# Side-chain chemistry at the interface between a minibinder and a Rieske domain

## The target and its site

The target is a Rieske 2Fe-2S domain-containing protein from Paenibacillus, and the sequence used here may represent a single domain of it. The site combines acidic strand residues with loops bearing a tyrosine and a histidine. An 89-residue minibinder meets this surface with its first two helices. All structures are computed, as is every judgement that an edit strengthens, weakens or preserves binding; nothing is measured.

Target sequence: MREILLGSEQTFRNMPVEIDIENKKYWILKDSDLDSYRLVSRKCPHAGALVEMEYGEMVCPMHGWSFDLHSGTCLNIPTKGLTAYTIIVIEGMLFAQM

Starting binder sequence: GPAAGDGGDALSPDVLAFFILVDNRLERADRRIRNGSDPALTAEFMEDTHLRQTAFVDENPRNAYVRELAEEKQAELEALERRFRELNQ

Here is the predicted structure of the unmutated complex.
Amino acid sequence: MREILLGSEQTFRNMPVEIDIENKKYWILKDSDLDSYRLVSRKCPHAGALVEMEYGEMVCPMHGWSFDLHSGTCLNIPTKGLTAYTIIVIEGMLFAQM
Amino acid sequence: GPAAGDGGDALSPDVLAFFILVDNRLERADRRIRNGSDPALTAEFMEDTHLRQTAFVDENPRNAYVRELAEEKQAELEALERRFRELNQ
């Protein structure tokens, strides 16, 4: 398990926030619980295309799979989802556990 | 002659992928309508879906299957639009 510093909690006020880690694309999501954050991969589990924000929803443009804004769970196939990582907050700083 | 063999792409991978996309967009529209999701964005999403089908038909002018499928999916979209109007009047 690696801990990766993402930045200050104050920087991440307008969710979701796009972030690149090691040349891969992610979002920082805030759970409906105000004390909880999550990092999700933007790689679609279906065909690997980049998931984008369309009409207020996370969606893969290739085949139209949609993902829940809080969990990253696929709304089309509920056993699938975006790869997710825990974010912990230490003294106002966000760390991803990858 | 033009009657020969130019319909070889009727069910090409591109056509199949496009109509998979359309089916998932119709399901997404249905979910948004049922959930009461942002009505202005839902209306825009359905119009965008219509425009995508129009463009795909225009890009495949010799493919009657594309035209026929798009007409079927457009009828489904119009049924969703009627439900949307009934719930958001």

In the starting model, binder helix 1 runs from the target's H63, touched by I20 and L21, to its E54 and E57, which form salt bridges with R25, R28 and R32. Midway, binder N24 hydrogen-bonds to the target's H63 backbone and N76. On binder helix 2, L41, E44, F45 and D48 gather around target Y55, while R52 pairs with target E54.

All edits are to the binder. Each variant is built from, and compared with, the best design so far, called the reference.

## Helix 1 along the H63 loop and the acidic strands

With A17D/E71R, predicted binding is stronger than for the starting design. Binder A17 only grazes the target's M62 and H63, whereas D17 rests against H63 and hydrogen-bonds to it. A short carboxylate is a natural partner for a histidine ring, making this the likelier source of the gain. Position 71, on helix 3, has no lasting target contact before or after, although its contribution cannot be separated. Both edits enter the reference.

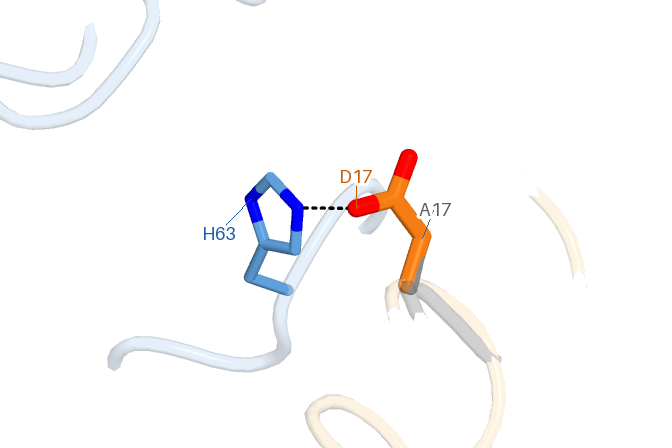
Binder edit A17D beside target H63, with the old side chain in gray, the new one in orange and target residues in blue. The close-ups each come from a single predicted structure, whose polar contacts are dashed; some don't hold up in repeat predictions, and the text doesn't count them.

I20N/N24L/R28F/E44V is predicted to impair binding severely. The variant cannot be placed reliably on the target, so any explanation rests on the reference contacts. Leucine cannot supply the side-chain hydrogen bonds of binder N24, phenylalanine cannot form the salt bridges of R28, and asparagine offers target H63 less nonpolar surface than I20. E44 makes only slight contact with target Y55 here. Several losses may combine, and the reference stands.

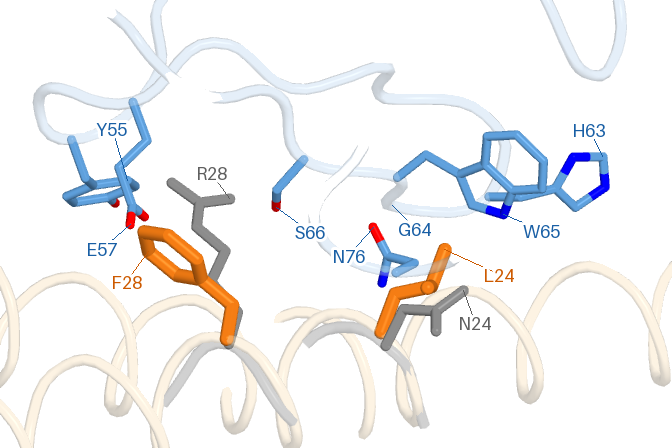
R28F and N24L, overlaid on the earlier design's pose, with target Y55, E57, H63, G64, S66 and N76.

R28L/A40R/E86A, in turn, is predicted to improve binding. Binder R28 gives up its salt bridges to target E54 and E57 and its hydrogen bond to the E54 backbone; L28 instead lies against target E57 and S66. Binder R31 and R32 lose hydrogen bonds to target S66 and the Y55 backbone, respectively. Meanwhile, binder R52 regains its starting salt bridge to E54, and D48 now sits near that same acid.

Leucine may cover this surface at a lower cost in desolvation and flexibility than arginine, while neighbouring arginines still serve the acids. However, A40R and E86A, both without persistent target contacts, also make the binder more positive and could contribute. All three edits are carried forward.

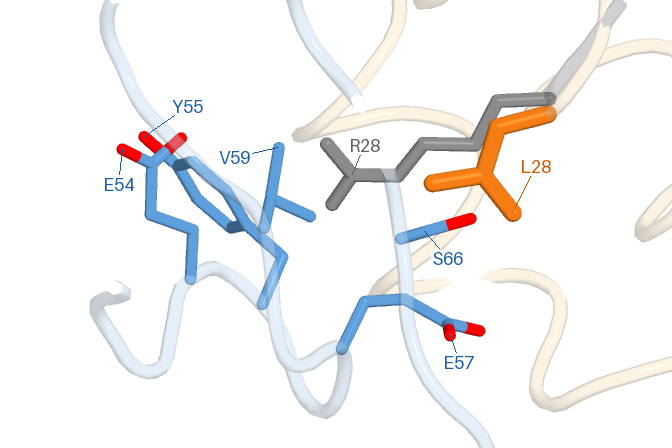
R28L among target E54, Y55, E57, V59 and S66.

Predicted binding is much weaker for I20A/L28Y/E44D/R52K, and its placement is uncertain. The edits shorten the binder side chains that meet target H63 (I20) and Y55 (E44), put a large ring where leucine fits against E57 and S66, and alter the salt-bridge partner of E54. Lysine keeps the charge of R52 but lacks its broad hydrogen-bonding group. No single edit can be blamed, and none is kept.

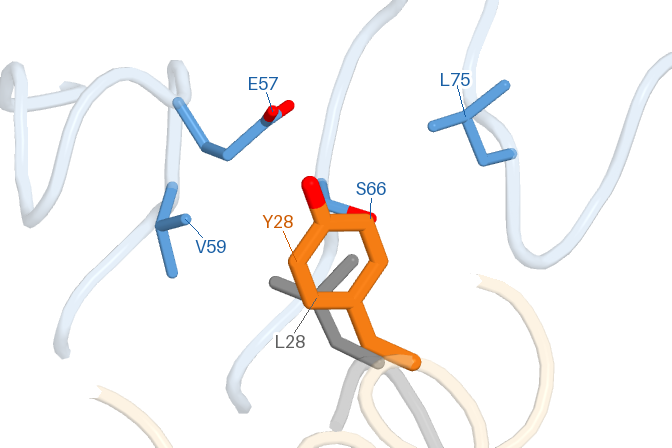
L28Y with target E57, V59, S66 and L75.

D17H/E27A/L28M gives weaker predicted binding and is set aside. Binder H17 still touches and hydrogen-bonds to target H63, and A27 loses only a marginal contact with target N76. M28 stays against target E57 but exchanges S66 for V59, while binder R32 recovers its hydrogen bond to the Y55 backbone. These contacts do not clearly explain the decline; the lost charge at 17 and the greater flexibility of methionine are both candidates.

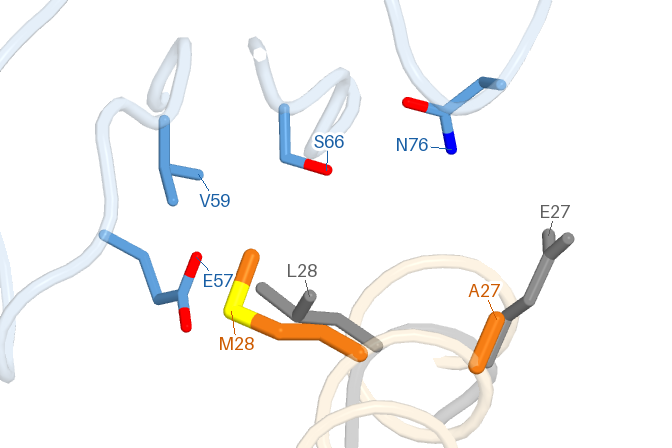
L28M and E27A near target E57, V59, S66 and N76.

## Helix 2 beside E54 and Y55

For A3S/G36A/D48A/T54V, predicted binding is stronger. Binder D48 touches target Y55 but also holds a negative charge close to target E54. Alanine removes that charge and only brushes either residue, and binder F45 now reaches E54 as well. Relief of electrostatic repulsion is a plausible explanation, which would mean that a contact can cost more than it provides. Binder positions 3, 36 and 54 have no sustained target contacts, though indirect effects through the fold remain possible. The reference takes on all four edits.

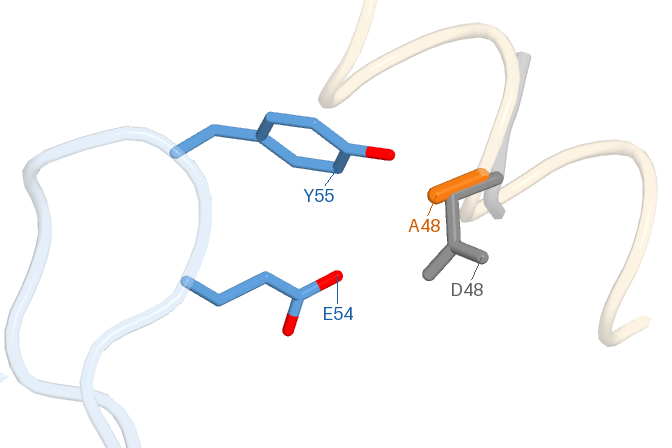
D48A next to target E54 and Y55.

## The middle of helix 1, facing G64 and N76

L21W/N24Y/R32M/E44N is predicted to weaken binding greatly, and yields no dependable model of the complex. In the reference, binder L21 lies against target M62 and H63, and N24 sits against G64 while bonding to the H63 backbone and N76. Large aromatic rings may not fit so close to this loop. R32M also removes the charge that pairs with target E57, and E44N shortens a neighbour of Y55. The reference is retained.

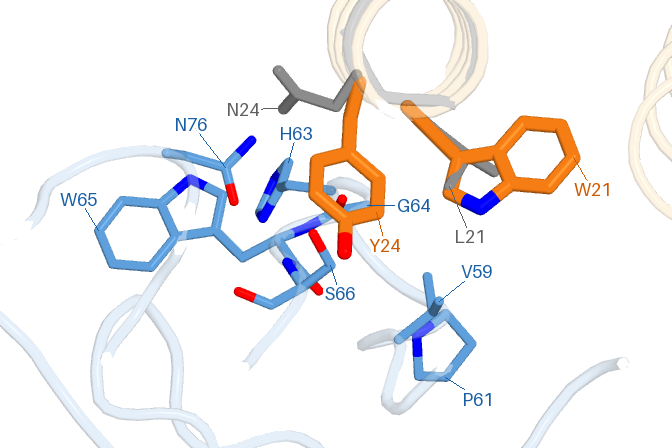
L21W and N24Y, superposed on the earlier design's pose, with target V59, P61, H63, G64, W65 and N76.

With N24Q/L28E, predicted binding is far weaker, and the binder has no well-defined position. Glutamine preserves the amide of N24 but extends it by a methylene, which may misalign the hydrogen bonds to the target loop. Glutamate at 28 would place a negative charge beside target E57, where leucine is neutral. Either could be responsible, and both are discarded.

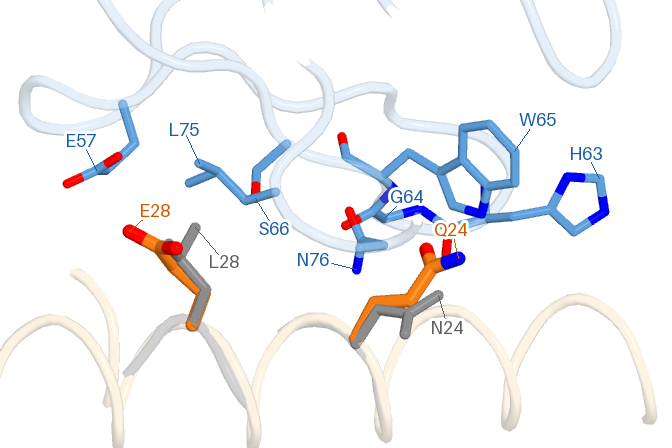
L28E and N24Q, set on the earlier design's pose, with target E57, H63, G64, S66, L75 and N76.

## The flanks of the site at H63 and Y55

D17S/E27S/E44L is predicted to impair binding strongly, with no trustworthy pose to inspect. Serine is shorter than binder D17 and uncharged, so it may engage target H63 poorly. E27 is only loosely associated with target N76, and leucine replaces the glutamate lying against Y55. The reference is unchanged.

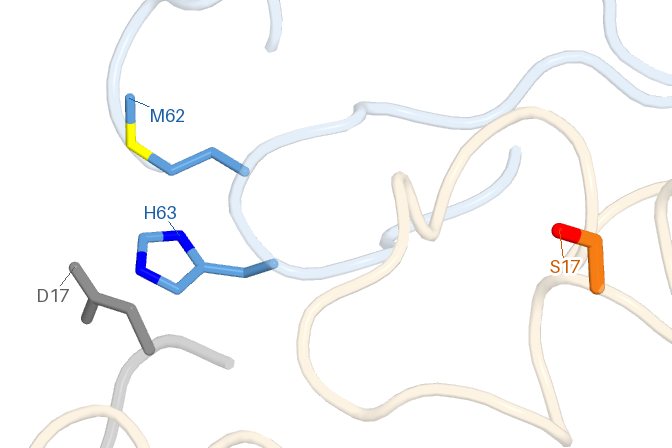
D17S, overlaid on the earlier design's pose, beside target M62 and H63.

Predicted binding also falls steeply with D17N/E27Q/L41R, which is not adopted. Yet the contacts persist: binder N17 touches and hydrogen-bonds to target H63, Q27 skims N76, and R41 lies against Y55. They do not account for the size of the effect. As with histidine earlier, a hydrogen bond from position 17 survives without the negative charge, so that charge may matter. Arginine may also be a poorer cover for the tyrosine ring than leucine.

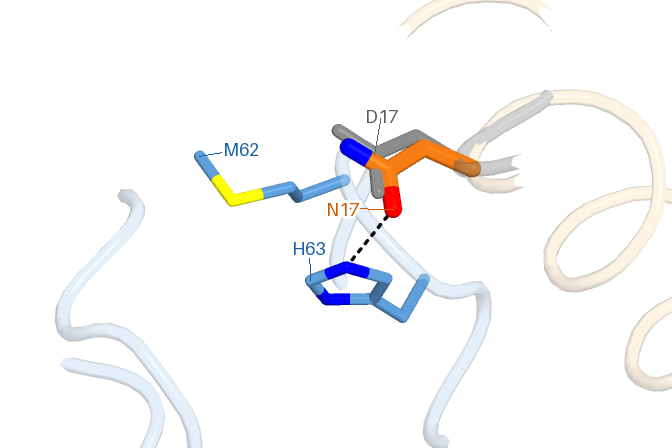
D17N with target M62 and H63.

R25H/L41S/E44G makes predicted binding much weaker. The salt bridge from binder R25 to target E54 disappears, and the shorter, mostly neutral histidine makes only glancing contact with E54, V59 and G64. Binder S41 still meets target Y55, but G44 hardly does. Although binder A48 now rests against Y55, L28 loses its packing with target S66, R31 with L75, and F45 with E54. The interface appears to loosen along both helices, and glycine may also destabilize helix 2. The edits are dropped.

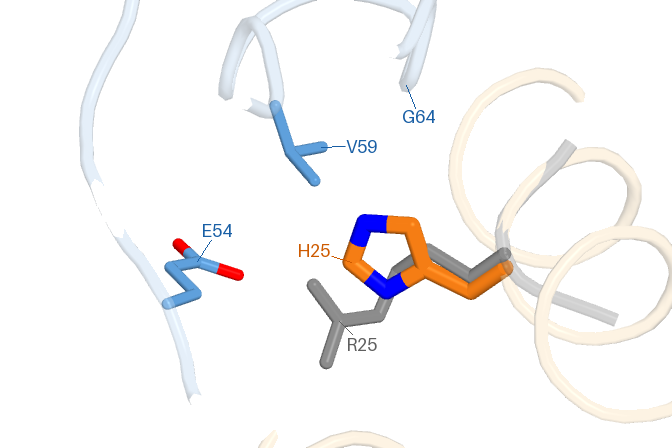
R25H near target E54, V59 and G64.

## Positions facing Y55 and E57, with their partners along the helices

D17E/R32F is predicted to impair binding markedly, leaving the arrangement of the complex unresolved. Glutamate keeps the charge of binder D17 but carries it farther from the helix, perhaps past the best position for target H63. Phenylalanine cannot reproduce the salt bridge between binder R32 and target E57. The two effects cannot be separated, and the reference stays.

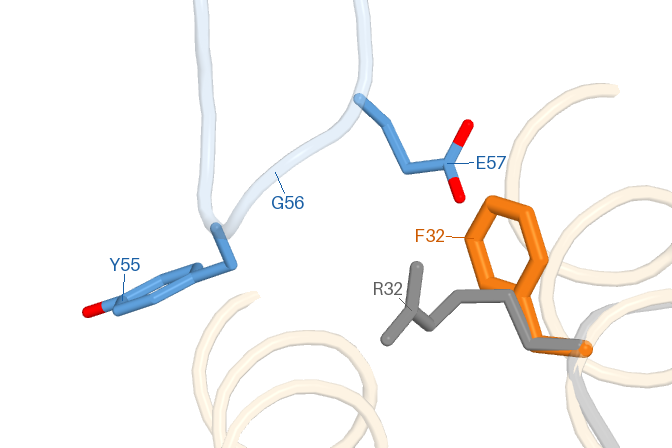
R32F, superposed on the earlier design's pose, with target Y55, G56 and E57.

For D17P/L28Y/E44K/F45Y, predicted binding is far weaker and no credible pose emerges. Proline cannot make the side-chain hydrogen bond to target H63 and may distort helix 1. Tyrosine again adds bulk where L28 meets target E57 and S66. On helix 2, the charge beside target Y55 is reversed, and the ring adjoining E54 and Y55 gains a hydroxyl. None of these edits is retained.

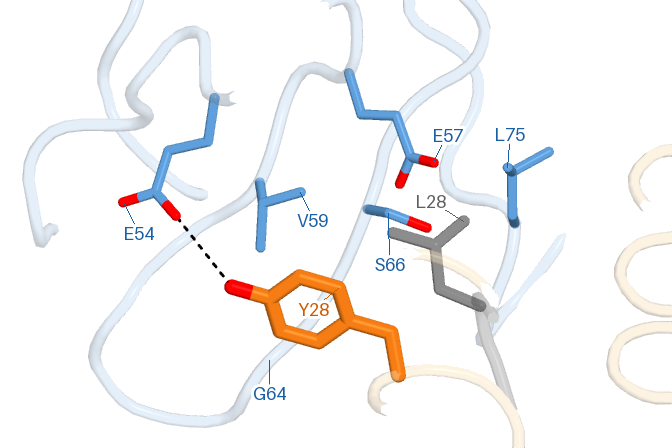
L28Y surrounded by target E54, E57, V59, G64, S66 and L75.

E44K/F45M is predicted to impair binding. Both new side chains still touch target Y55, and binder A48 joins them, but M45 lacks the contact that F45 makes with target E54. A rigid phenyl ring may span these two residues better than a flexible methionine, although the charge reversal at 44 could equally contribute. The reference keeps E44 and F45.

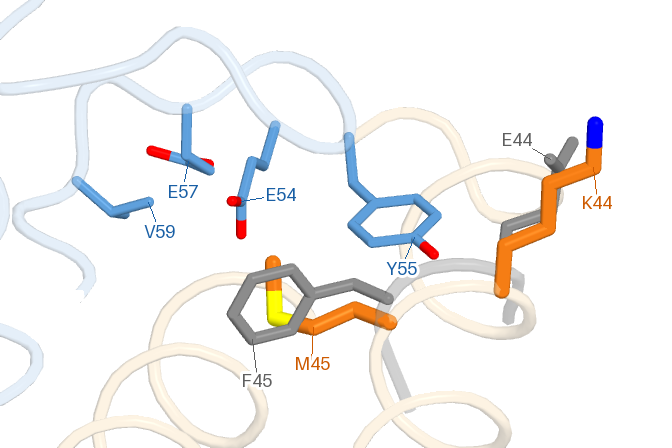
F45M and E44K with target E54, Y55, E57 and V59.

With D17A/L28R/S37D/L41K, predicted binding is much weaker, and the model cannot settle on a placement. Positions 17 and 28 revert to their starting residues, giving up the aspartate's hydrogen bond to target H63 and the leucine's fit against E57 and S66. Lysine replaces a nonpolar neighbour of target Y55, while binder S37 has no stable target contact to lose. The result agrees with the earlier gains without isolating their causes, and the variant is not kept.

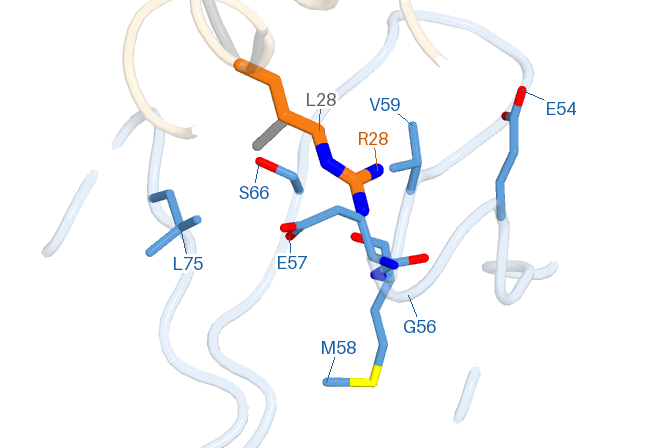
L28R, placed on the earlier design's pose, near target E54, E57, V59, S66 and L75.

R32Y/E44D/F45Y is predicted to reduce binding sharply, again without a reliable pose. Tyrosine at 32 removes the charge complementing target E57, as the methionine and phenylalanine tried there do. Aspartate shortens the reach toward target Y55, and the hydroxyl at 45 may be hard to accommodate beside E54 and Y55. The reference remains in place.

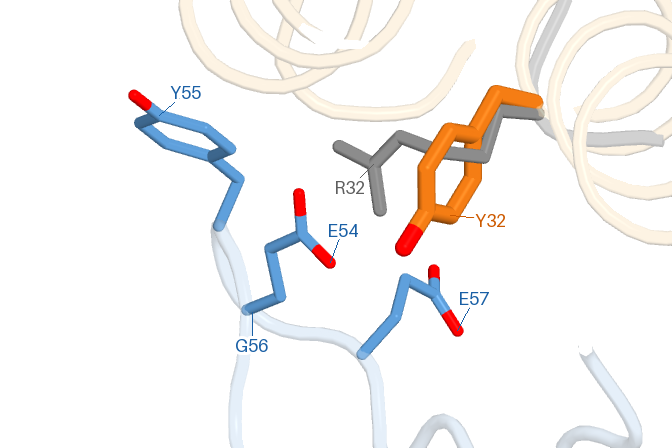
R32Y, overlaid on the earlier design's pose, with target E54, Y55, G56 and E57.

## The interface as a whole

The best design carries A3S/A17D/R28L/G36A/A40R/D48A/T54V/E71R/E86A. Its predicted binding is much stronger than that of the starting design, and its interface is modelled with confidence.

Final binder sequence: GPSAGDGGDALSPDVLDFFILVDNRLELADRRIRNASDPRLTAEFMEATHLRQVAFVDENPRNAYVRELAREKQAELEALERRFRALNQ

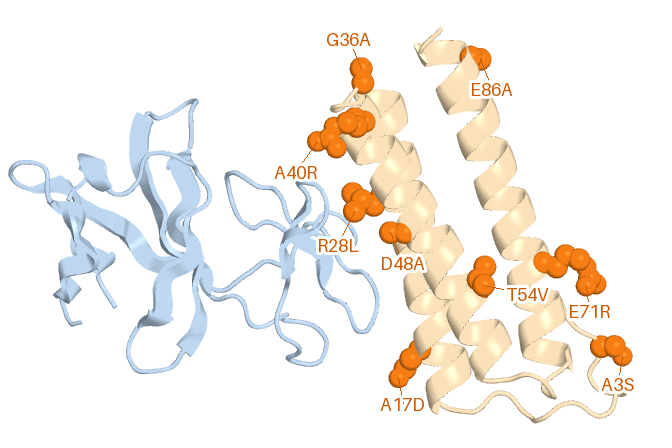
The whole final complex, with the target in pale blue, the binder in pale orange and side chains that differ from the start as orange spheres.

Because every variant combines edits, preferences at individual positions remain inferences. At the target's H63 loop, the predictions favor a short acid at binder position 17, aliphatic side chains at 20 and 21, and asparagine at 24 to bridge the loop backbone and N76. Along the strands, they favor arginines at binder positions 25 and 52 for target E54 and at 32 for E57, with a compact leucine at 28 against E57 and S66. Binder R31 adds contact with target L75 and a hydrogen bond to its backbone. Around target Y55, they favor binder L41, E44 and F45, with a small, neutral residue at 48.

The predictions argue against acids beside target E54 or E57, aromatic bulk at binder positions 21, 24 and 28, polar replacements for L41, and loss of the charge at 25 or 32. Even conservative substitutions at 17 and 24 warrant caution, since both length and charge appear to matter along the H63 loop.